# Nanobody substitutions against a bacterial coiled coil

The target is a coiled coil domain-containing protein from Betaproteobacteria.

Target sequence: MSKHDDYTQAMKRQLDDLNEKMNALDAKAAEAKAEARDAYKAEVAKMRHQYKLAQTQFDKLKAAGEESWDKTVAEMDKIRDAFVHSFSYFKSQI

Starting nanobody, numbered sequentially along the chain: QVQLVESGGGSAQPGGSLRLSCAVSGSISDILSVGWFRQAPGKQRELVARIYTLSGSTNYADSVKGRFTISRDNGWNTVYLQSNSLKPEDSAVYYCNVQYWDSEDVDLYDYWGQGTQVTVSS

Here is the predicted structure of the unmutated complex.
């Protein structure tokens, strides 16, 4: 597989794993008492927004040609990193 | 698990250089990035430089752009921070960091070294 294909497959797997984990957290929030439930839902909504930004950039990456690849990958790395940081912080609070 | 060992810290004069090293153990396919952070007394730990394993792209704090360079050997066994044109403001404990994706647990981990002191004379 090409270097571009290797990166794309790894990034897709990472985003899919994160989405699955968010779904598990959302299910856990549904079991919370009403007092905590709204706070959990708000945090999950923030995480889903971050996921959407990452998915949008991933779509750009899949469509990127050689000329734009380096810039598109650099932006993808930044967006994924911001998402990972926010996700890790939220997970550490629960 | 991932293990990190920093080296190369020490004292420098303003305008001098130091080369920091981070020995990294672990599977490269599960490591998202390797980075350098620093923490001065009374300040929060801040990102200095980061390099991404799959893309090779780099990210630098504005305060070090053009002076510091992050790099690695071919096998990703060691990641370096070449710190040039050092200023007293660069004095801090420097930490190596790894972002590790554990696909079995579907979990994200930050691993940190013990830190190495960099002191630039005022």
């Amino acid at each position: 597989m090409s270097k571009h294909d290797d990166y794309t497959q790894a990034m897709k797997r990472q985003l899919d794993d994160l989405n699955e984990k968010m779904n598990a957290l959302d299910a856990k929030a549904a079991e919370a008492k009403a007092e905590a439930r709204d706070a959990y839902k708000a945090e999950v909504a923030k995480m889903r927004h971050q996921y959407k930004l990452a998915q949008t950039q991933f779509d750009k990456l899949k469509a990127a040609g050689e000329e734009s690849w380096d810039k598109t990958v650099a932006e993808m790395d930044k967006i994924r990193d911001a998402f990972v940081h926010s996700f890790s912080y939220f997970k550490s609070q629960i | 698990q991932v293990q990190l060992v920093e080296s190369g810290g020490g004292s420098a004069q303003p305008g001098g250089s130091l080369r920091l090293s981070c020995a990294v153990s672990g599977s490269i396919s599960d490591i998202l990035s390797v980075g350098w952070f620093r923490q001065a007394p009374g300040k929060q730990r801040e990102l200095v430089a980061r390099i991404y394993t799959l893309s090779g792209s780099t990210n630098y704090a504005d305060s070090v752009k053009g002076r510091f360079t992050i790099s690695r050997d071919n096998g990703w066994n060691t990641v370096y921070l070449q710190s040039n044109s050092l200023k007293p403001e660069d004095s801090a404990v420097y930490y190596c960091n790894v972002q590790y994706w554990d696909s079995e647990d579907v979990d994200l981990y930050d691993y940190w070294g013990q830190g190495t002191q960099v002191t630039v004379s005022s």

All structures and binding outcomes here are computed predictions, and none comes from a measurement.

## CDR2 and CDR3 on the target's helices

The first candidate puts valine in place of the nanobody's Ser57, a CDR2 residue that rests against target Ala74 and hydrogen-bonds to target Asp77. This is expected to hurt binding, so the starting design remains the current lead. No reliable bound structure emerges, plausibly because valine adds bulk and has no hydroxyl for the aspartate.

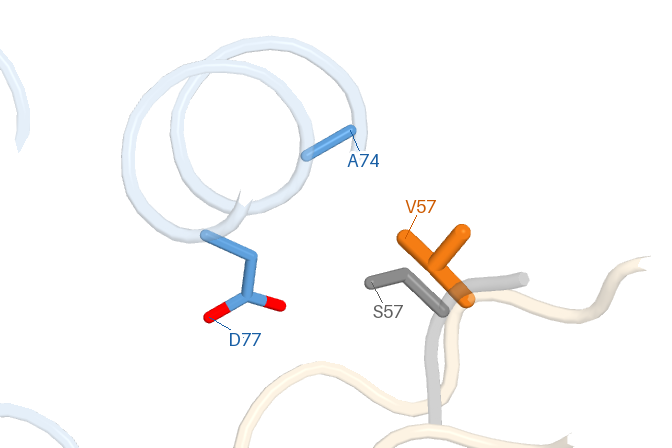
Valine in place of Ser57 near Ala74 and Asp77, with the old side chain gray, the new one orange and target residues blue. Throughout, dashed lines are the polar contacts of just the one model drawn; the discussion ignores those that don't recur across predictions.

In CDR3, phenylalanine in place of Trp101 is paired with glutamate in place of Asp107. The tryptophan lies against target Gln14 and Leu18, and the aspartate forms a salt bridge with target Lys91. The pair is predicted to diminish binding, and the docking becomes uncertain. A smaller ring may cover less surface, or a longer acid may misplace the charge.

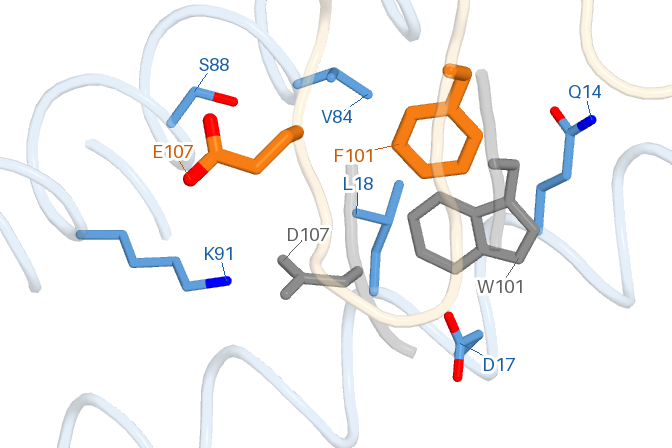
Phenylalanine at 101 and glutamate at 107, with target Gln14, Leu18 and Lys91.

Threonine in place of Ser57 keeps a hydroxyl at the position facing target Ala74 and Asp77. It is expected to hurt, and the complex cannot be modelled with confidence. Since valine fares similarly, the site may have little room for anything larger than serine.

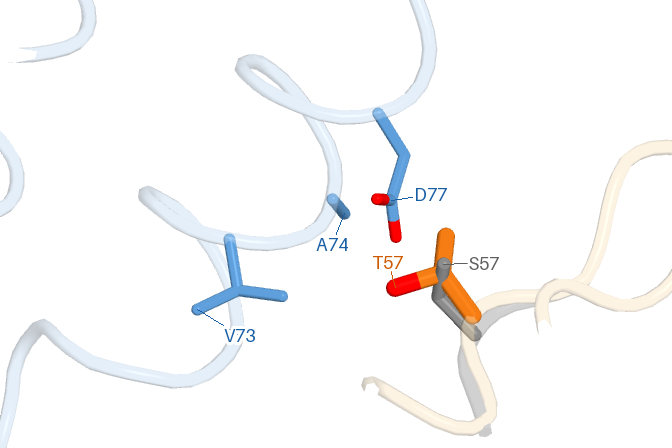
Threonine in place of Ser57, overlaid on the earlier pose beside target Val73, Ala74 and Asp77.

Next comes leucine in place of Asp107, the salt-bridge partner of target Lys91. The prediction is diminished binding, with no dependable pose. Leucine cannot pair with a positive charge, so losing the bridge is a likely cause.

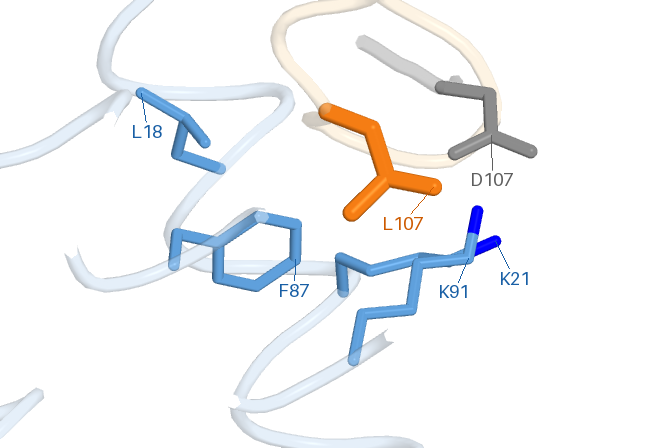
Leucine in place of Asp107, overlaid on the earlier pose near target Phe87 and Lys91.

## The CDR2 contact with Tyr7

The nanobody's Leu54 leans on target Tyr7, and this candidate has isoleucine in its place. The substitution is expected to hurt, leaving the nanobody's placement unresolved. The two residues are isomers, so shape probably matters: isoleucine branches closer to the backbone and may fit the loop or the ring less well.

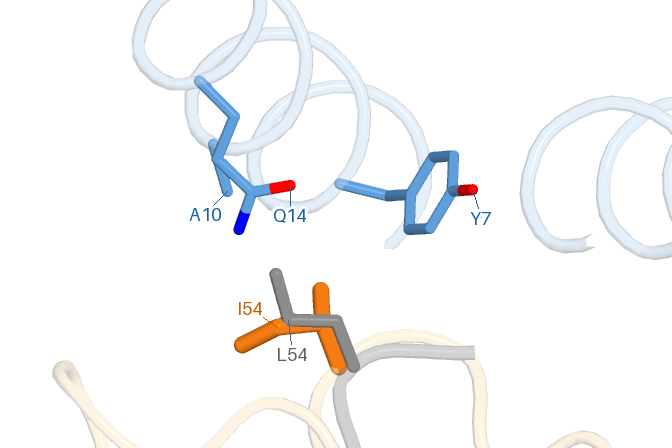
Isoleucine in place of Leu54, with target Tyr7, Ala10 and Gln14.

Alanine in place of Leu54 shortens that same Tyr7 contact residue to a methyl group. This is predicted to diminish binding, again without a trustworthy structure. Alanine may simply be too short to reach the ring.

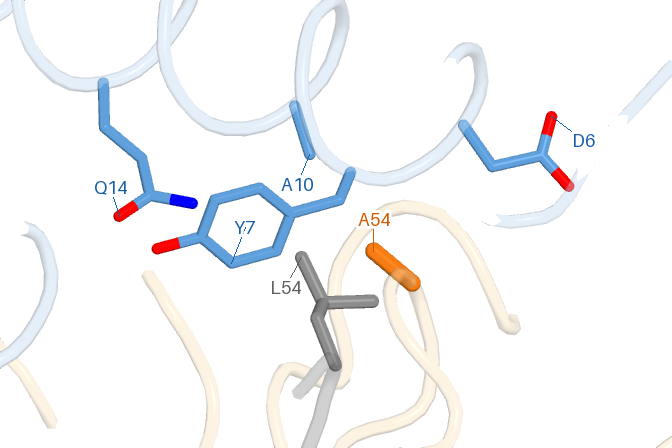
Alanine in place of Leu54, with target Asp6, Tyr7 and Ala10.

## Across both loops

One candidate combines tyrosine in place of Ser57, glycine in place of Asn59 and aspartate in place of Val106. On the target, the serine meets Ala74 and Asp77, the asparagine grazes Lys78, and the valine sits against Asp17 and Lys21. Together the substitutions are expected to hurt, and no clear binding mode remains. Tyrosine could crowd the serine's site, and the new aspartate could be repelled by Asp17, but their effects cannot be separated.

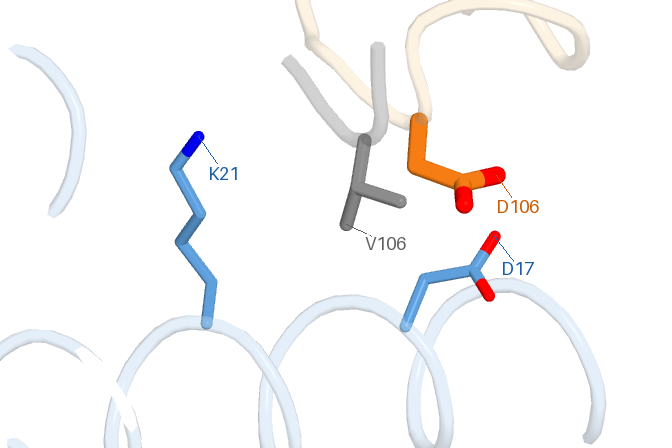
Aspartate in place of Val106, overlaid on the earlier pose with target Asp17 and Lys21.

Proline in place of Leu54 comes with glycine in place of Leu108, replacing the leucines that touch target Tyr7 and Val84, respectively. Binding is predicted to diminish, and the pose is unreliable. Both substitutions give up nonpolar surface, and either could disturb its loop, proline by restricting the backbone and glycine by loosening it.

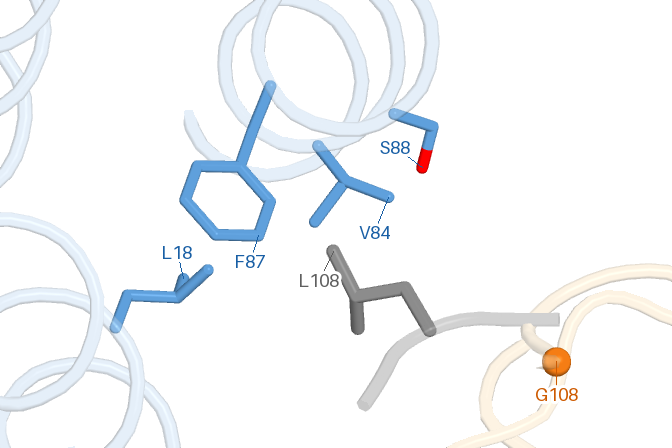
Glycine in place of Leu108, overlaid on the earlier pose near target Val84, Phe87 and Ser88.

Within CDR3, a candidate carries leucine in place of Gln99, proline in place of Ser103 and phenylalanine in place of Leu108. The glutamine and serine only brush target Asp81 and Asp17, respectively, while Leu108 contacts target Val84. The set is expected to hurt and yields no convincing complex. Added bulk, lost polarity or a stiffer loop could each be responsible.

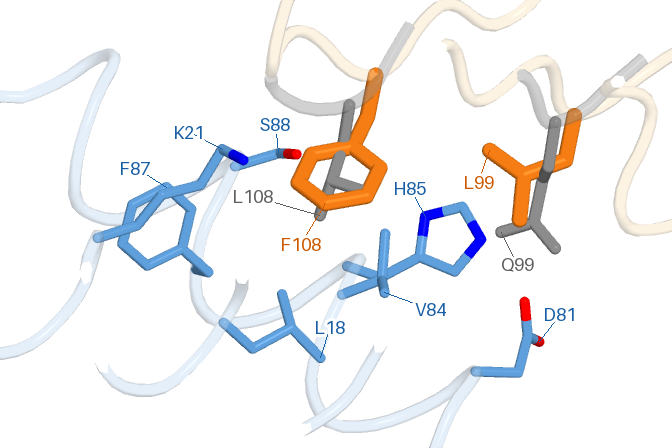
Phenylalanine at 108 and leucine at 99, with target Asp81, Val84 and His85.

Back in CDR2, phenylalanine in place of Tyr52 accompanies arginine in place of Ser57. The tyrosine lies across target Asp77 and Asp81, and the serine hydrogen-bonds to Asp77. This pairing is predicted to diminish binding, with the docking left in doubt. Arginine's charge suits an acidic patch, but its size may not, and the missing tyrosine hydroxyl could also contribute.

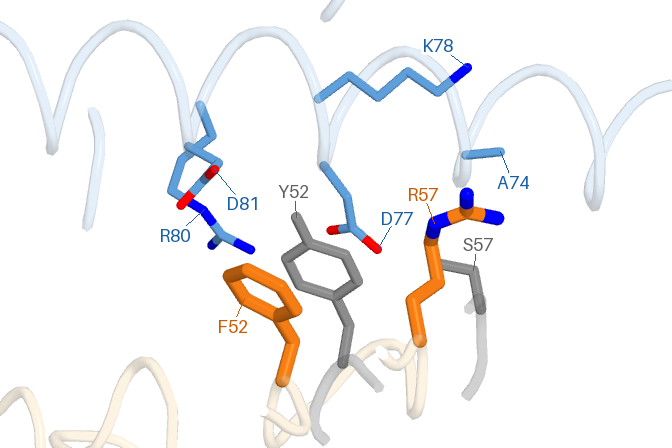
Arginine at 57 and phenylalanine at 52, with target Ala74, Asp77 and Asp81.

## Around Asp81 and His85

Threonine in place of Ile28 is combined with glutamate in place of Gln99. The isoleucine, in CDR1, has no consistent target contact, and the glutamine just skims target Asp81. The combination is predicted to boost binding greatly and becomes the current lead.

Glu99 hydrogen-bonds to target His85, and the nanobody's Val106 gains contact with target Leu18. The new bond may outweigh the repulsion between Glu99 and nearby Asp81. Thr28 makes no lasting contact, though an indirect contribution cannot be excluded.

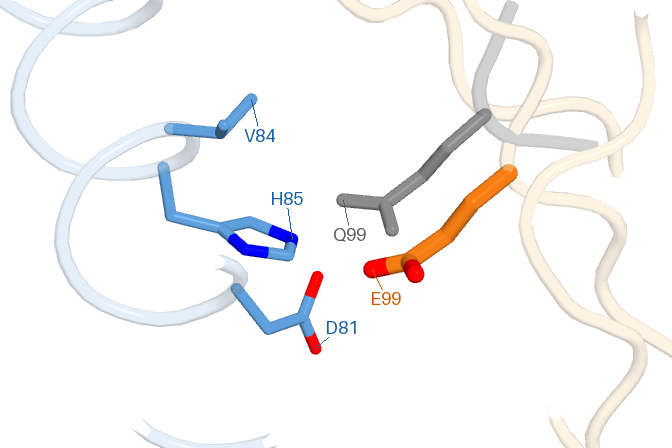
Glutamate in place of Gln99, with target Asp81, Val84 and His85.

On that background, glutamate in place of Asp110 lengthens a CDR3 residue that scarcely reaches target His85. This is expected to help, and the candidate takes over as the current lead. Glu110 now rests against the histidine. Because the charge is unchanged, the reach of an extra methylene group is the likely benefit.

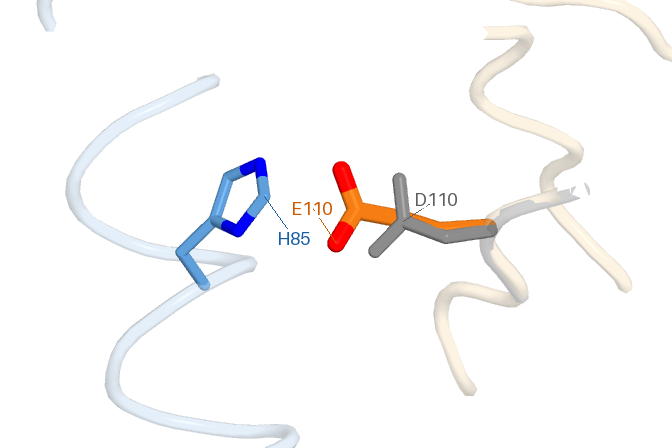
Glutamate in place of Asp110, beside target His85.

## Loop tips and flanking residues

Isoleucine in place of Leu54 returns, now with threonine in place of Ser55. Both original residues touch target Tyr7, and the serine also hydrogen-bonds to target Asp77. The pair is expected to hurt badly, and no credible pose is found. Isoleucine was already unfavorable alone, and adjacent side chains that branch near the backbone may strain this turn.

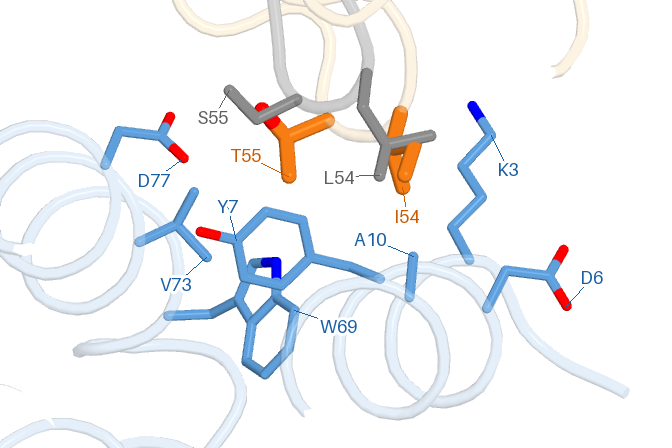
Threonine at 55 and isoleucine at 54, with target Tyr7, Val73 and Asp77.

Another candidate has arginine in place of Ser103, which lightly touches target Asp17, and alanine in place of Val106, which contacts target Asp17, Leu18 and Lys21. These are predicted to diminish binding sharply.

Arg103 only grazes Lys21. Ala106 keeps the Lys21 contact and adds a backbone hydrogen bond to target Lys91, but loses Asp17 and Leu18. The nanobody's Trp101 also loses target Gln14, while its Leu54 gains target Ala10. Thinner packing under CDR3 may explain the drop, as may a positive charge near Lys21.

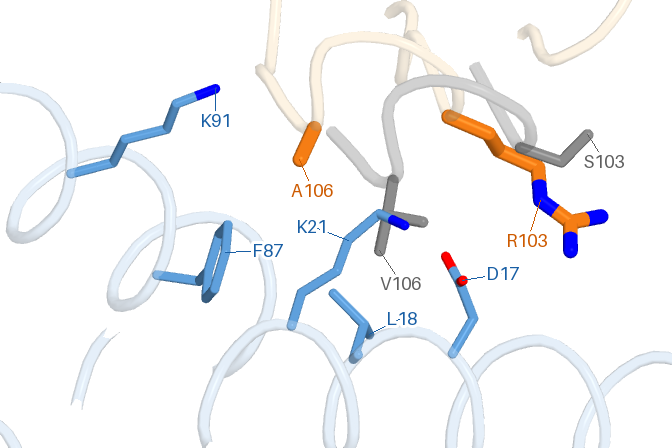
Alanine at 106 and arginine at 103, with target Asp17, Leu18 and Lys21.

Tyrosine in place of Leu32 in CDR1 is tried with isoleucine in place of Leu108. The former leucine touches target Arg80, and the latter now touches target Val84 and His85. Predicted binding is essentially unchanged, and the current lead stays.

Tyr32 keeps Arg80 and adds packing and a hydrogen bond with target Asp81, while Ile108 retains the leucine's partners. Elsewhere, Leu54 gains target Ala10 and Met11, and Asp107 gains target Ser88. These contacts do not explain the flat result, a reminder that a larger interface need not be a better one.

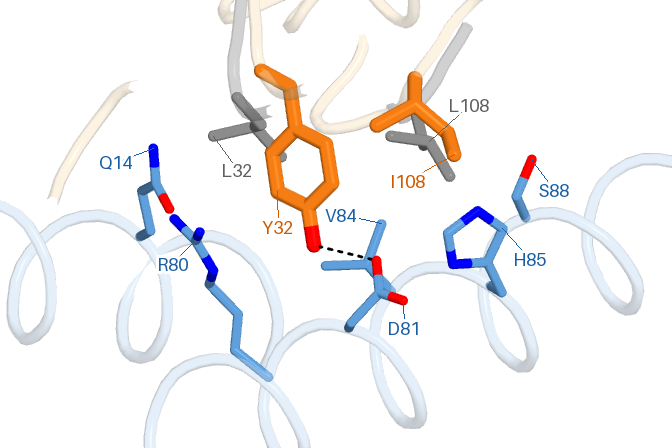
Isoleucine at 108 and tyrosine at 32, with target Arg80, Asp81, Val84 and His85.

Threonine in place of Ser55 is next paired with tyrosine in place of Asp105. The serine engages target Tyr7 and Asp77, and the aspartate's backbone hydrogen-bonds to target Lys91. The substitutions are expected to hurt severely, leaving no well-defined complex. Both candidates containing Thr55 fare poorly, which casts suspicion on its extra methyl, but it is never tested alone. Removing an acid near Lys91 could matter too.

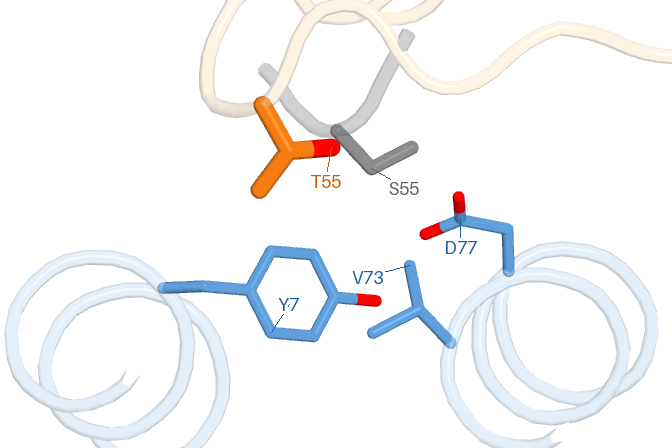
Threonine in place of Ser55, with target Tyr7, Val73 and Asp77.

A CDR2 candidate brings glutamine in place of Leu54, aspartate in place of Gly56 and aspartate in place of Asn59. The leucine touches target Tyr7, the glycine has no stable partner, and the asparagine now lies against target Lys78. The group is predicted to boost binding and becomes the current lead.

Gln54 keeps Tyr7, Asp59 keeps Lys78, and Asp56 finds no regular partner, so the contacts alone do not explain the gain. Asp59 may benefit from the lysine's opposite charge. Glutamine, like leucine, extends outward before branching, which may preserve a fit that isoleucine, alanine and proline cannot. No individual substitution can be given the credit.

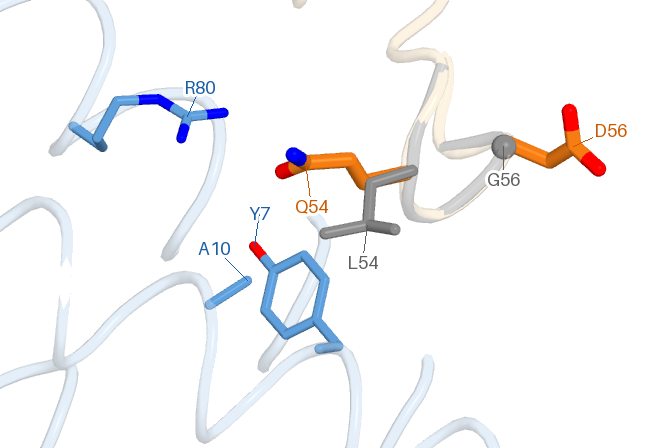
Glutamine at 54 and aspartate at 56, with target Tyr7, Ala10 and Arg80.

## The whole interface

That candidate is the best overall, carrying Thr28, Gln54, Asp56, Asp59, Glu99 and Glu110. It is predicted to bind far better than the starting nanobody, with a confidently modelled interface.

Final sequence: QVQLVESGGGSAQPGGSLRLSCAVSGSTSDILSVGWFRQAPGKQRELVARIYTQSDSTDYADSVKGRFTISRDNGWNTVYLQSNSLKPEDSAVYYCNVEYWDSEDVDLYEYWGQGTQVTVSS

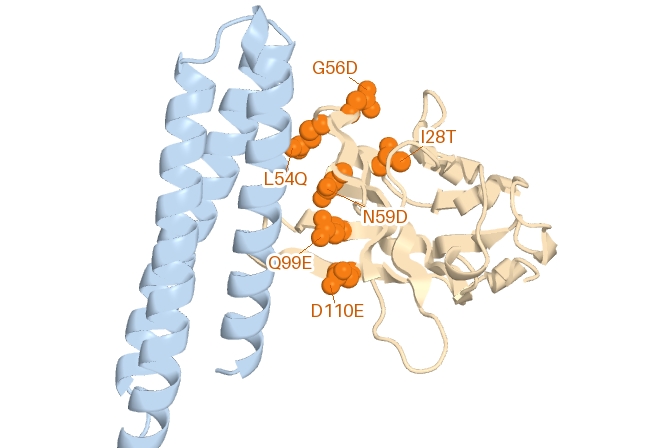
The final complex, with the target pale blue, the nanobody pale orange and side chains that differ from the start as orange spheres.

In CDR2, the predictions favor small serines at 55 and 57 to hydrogen-bond with target Asp77, with Tyr52 lying alongside. Position 54 appears to need leucine or glutamine to reach target Tyr7, and aspartate at 59 is compatible with target Lys78.

In CDR3, they favor keeping the broad ring of Trp101 and the nonpolar Val106 and Leu108 over the target surface around Leu18 and Val84. Isoleucine also seems tolerated at 108. Glutamates at 99 and 110 suit target His85, while Asp107 and the backbone of Asp105 hold target Lys91.

The predictions argue against enlarging Ser57, putting isoleucine or alanine at 54, and making 107 nonpolar. On weaker evidence from combined substitutions, they also discourage threonine at 55, prolines in these loops, and shrinking the side chains at 101, 106 or 108.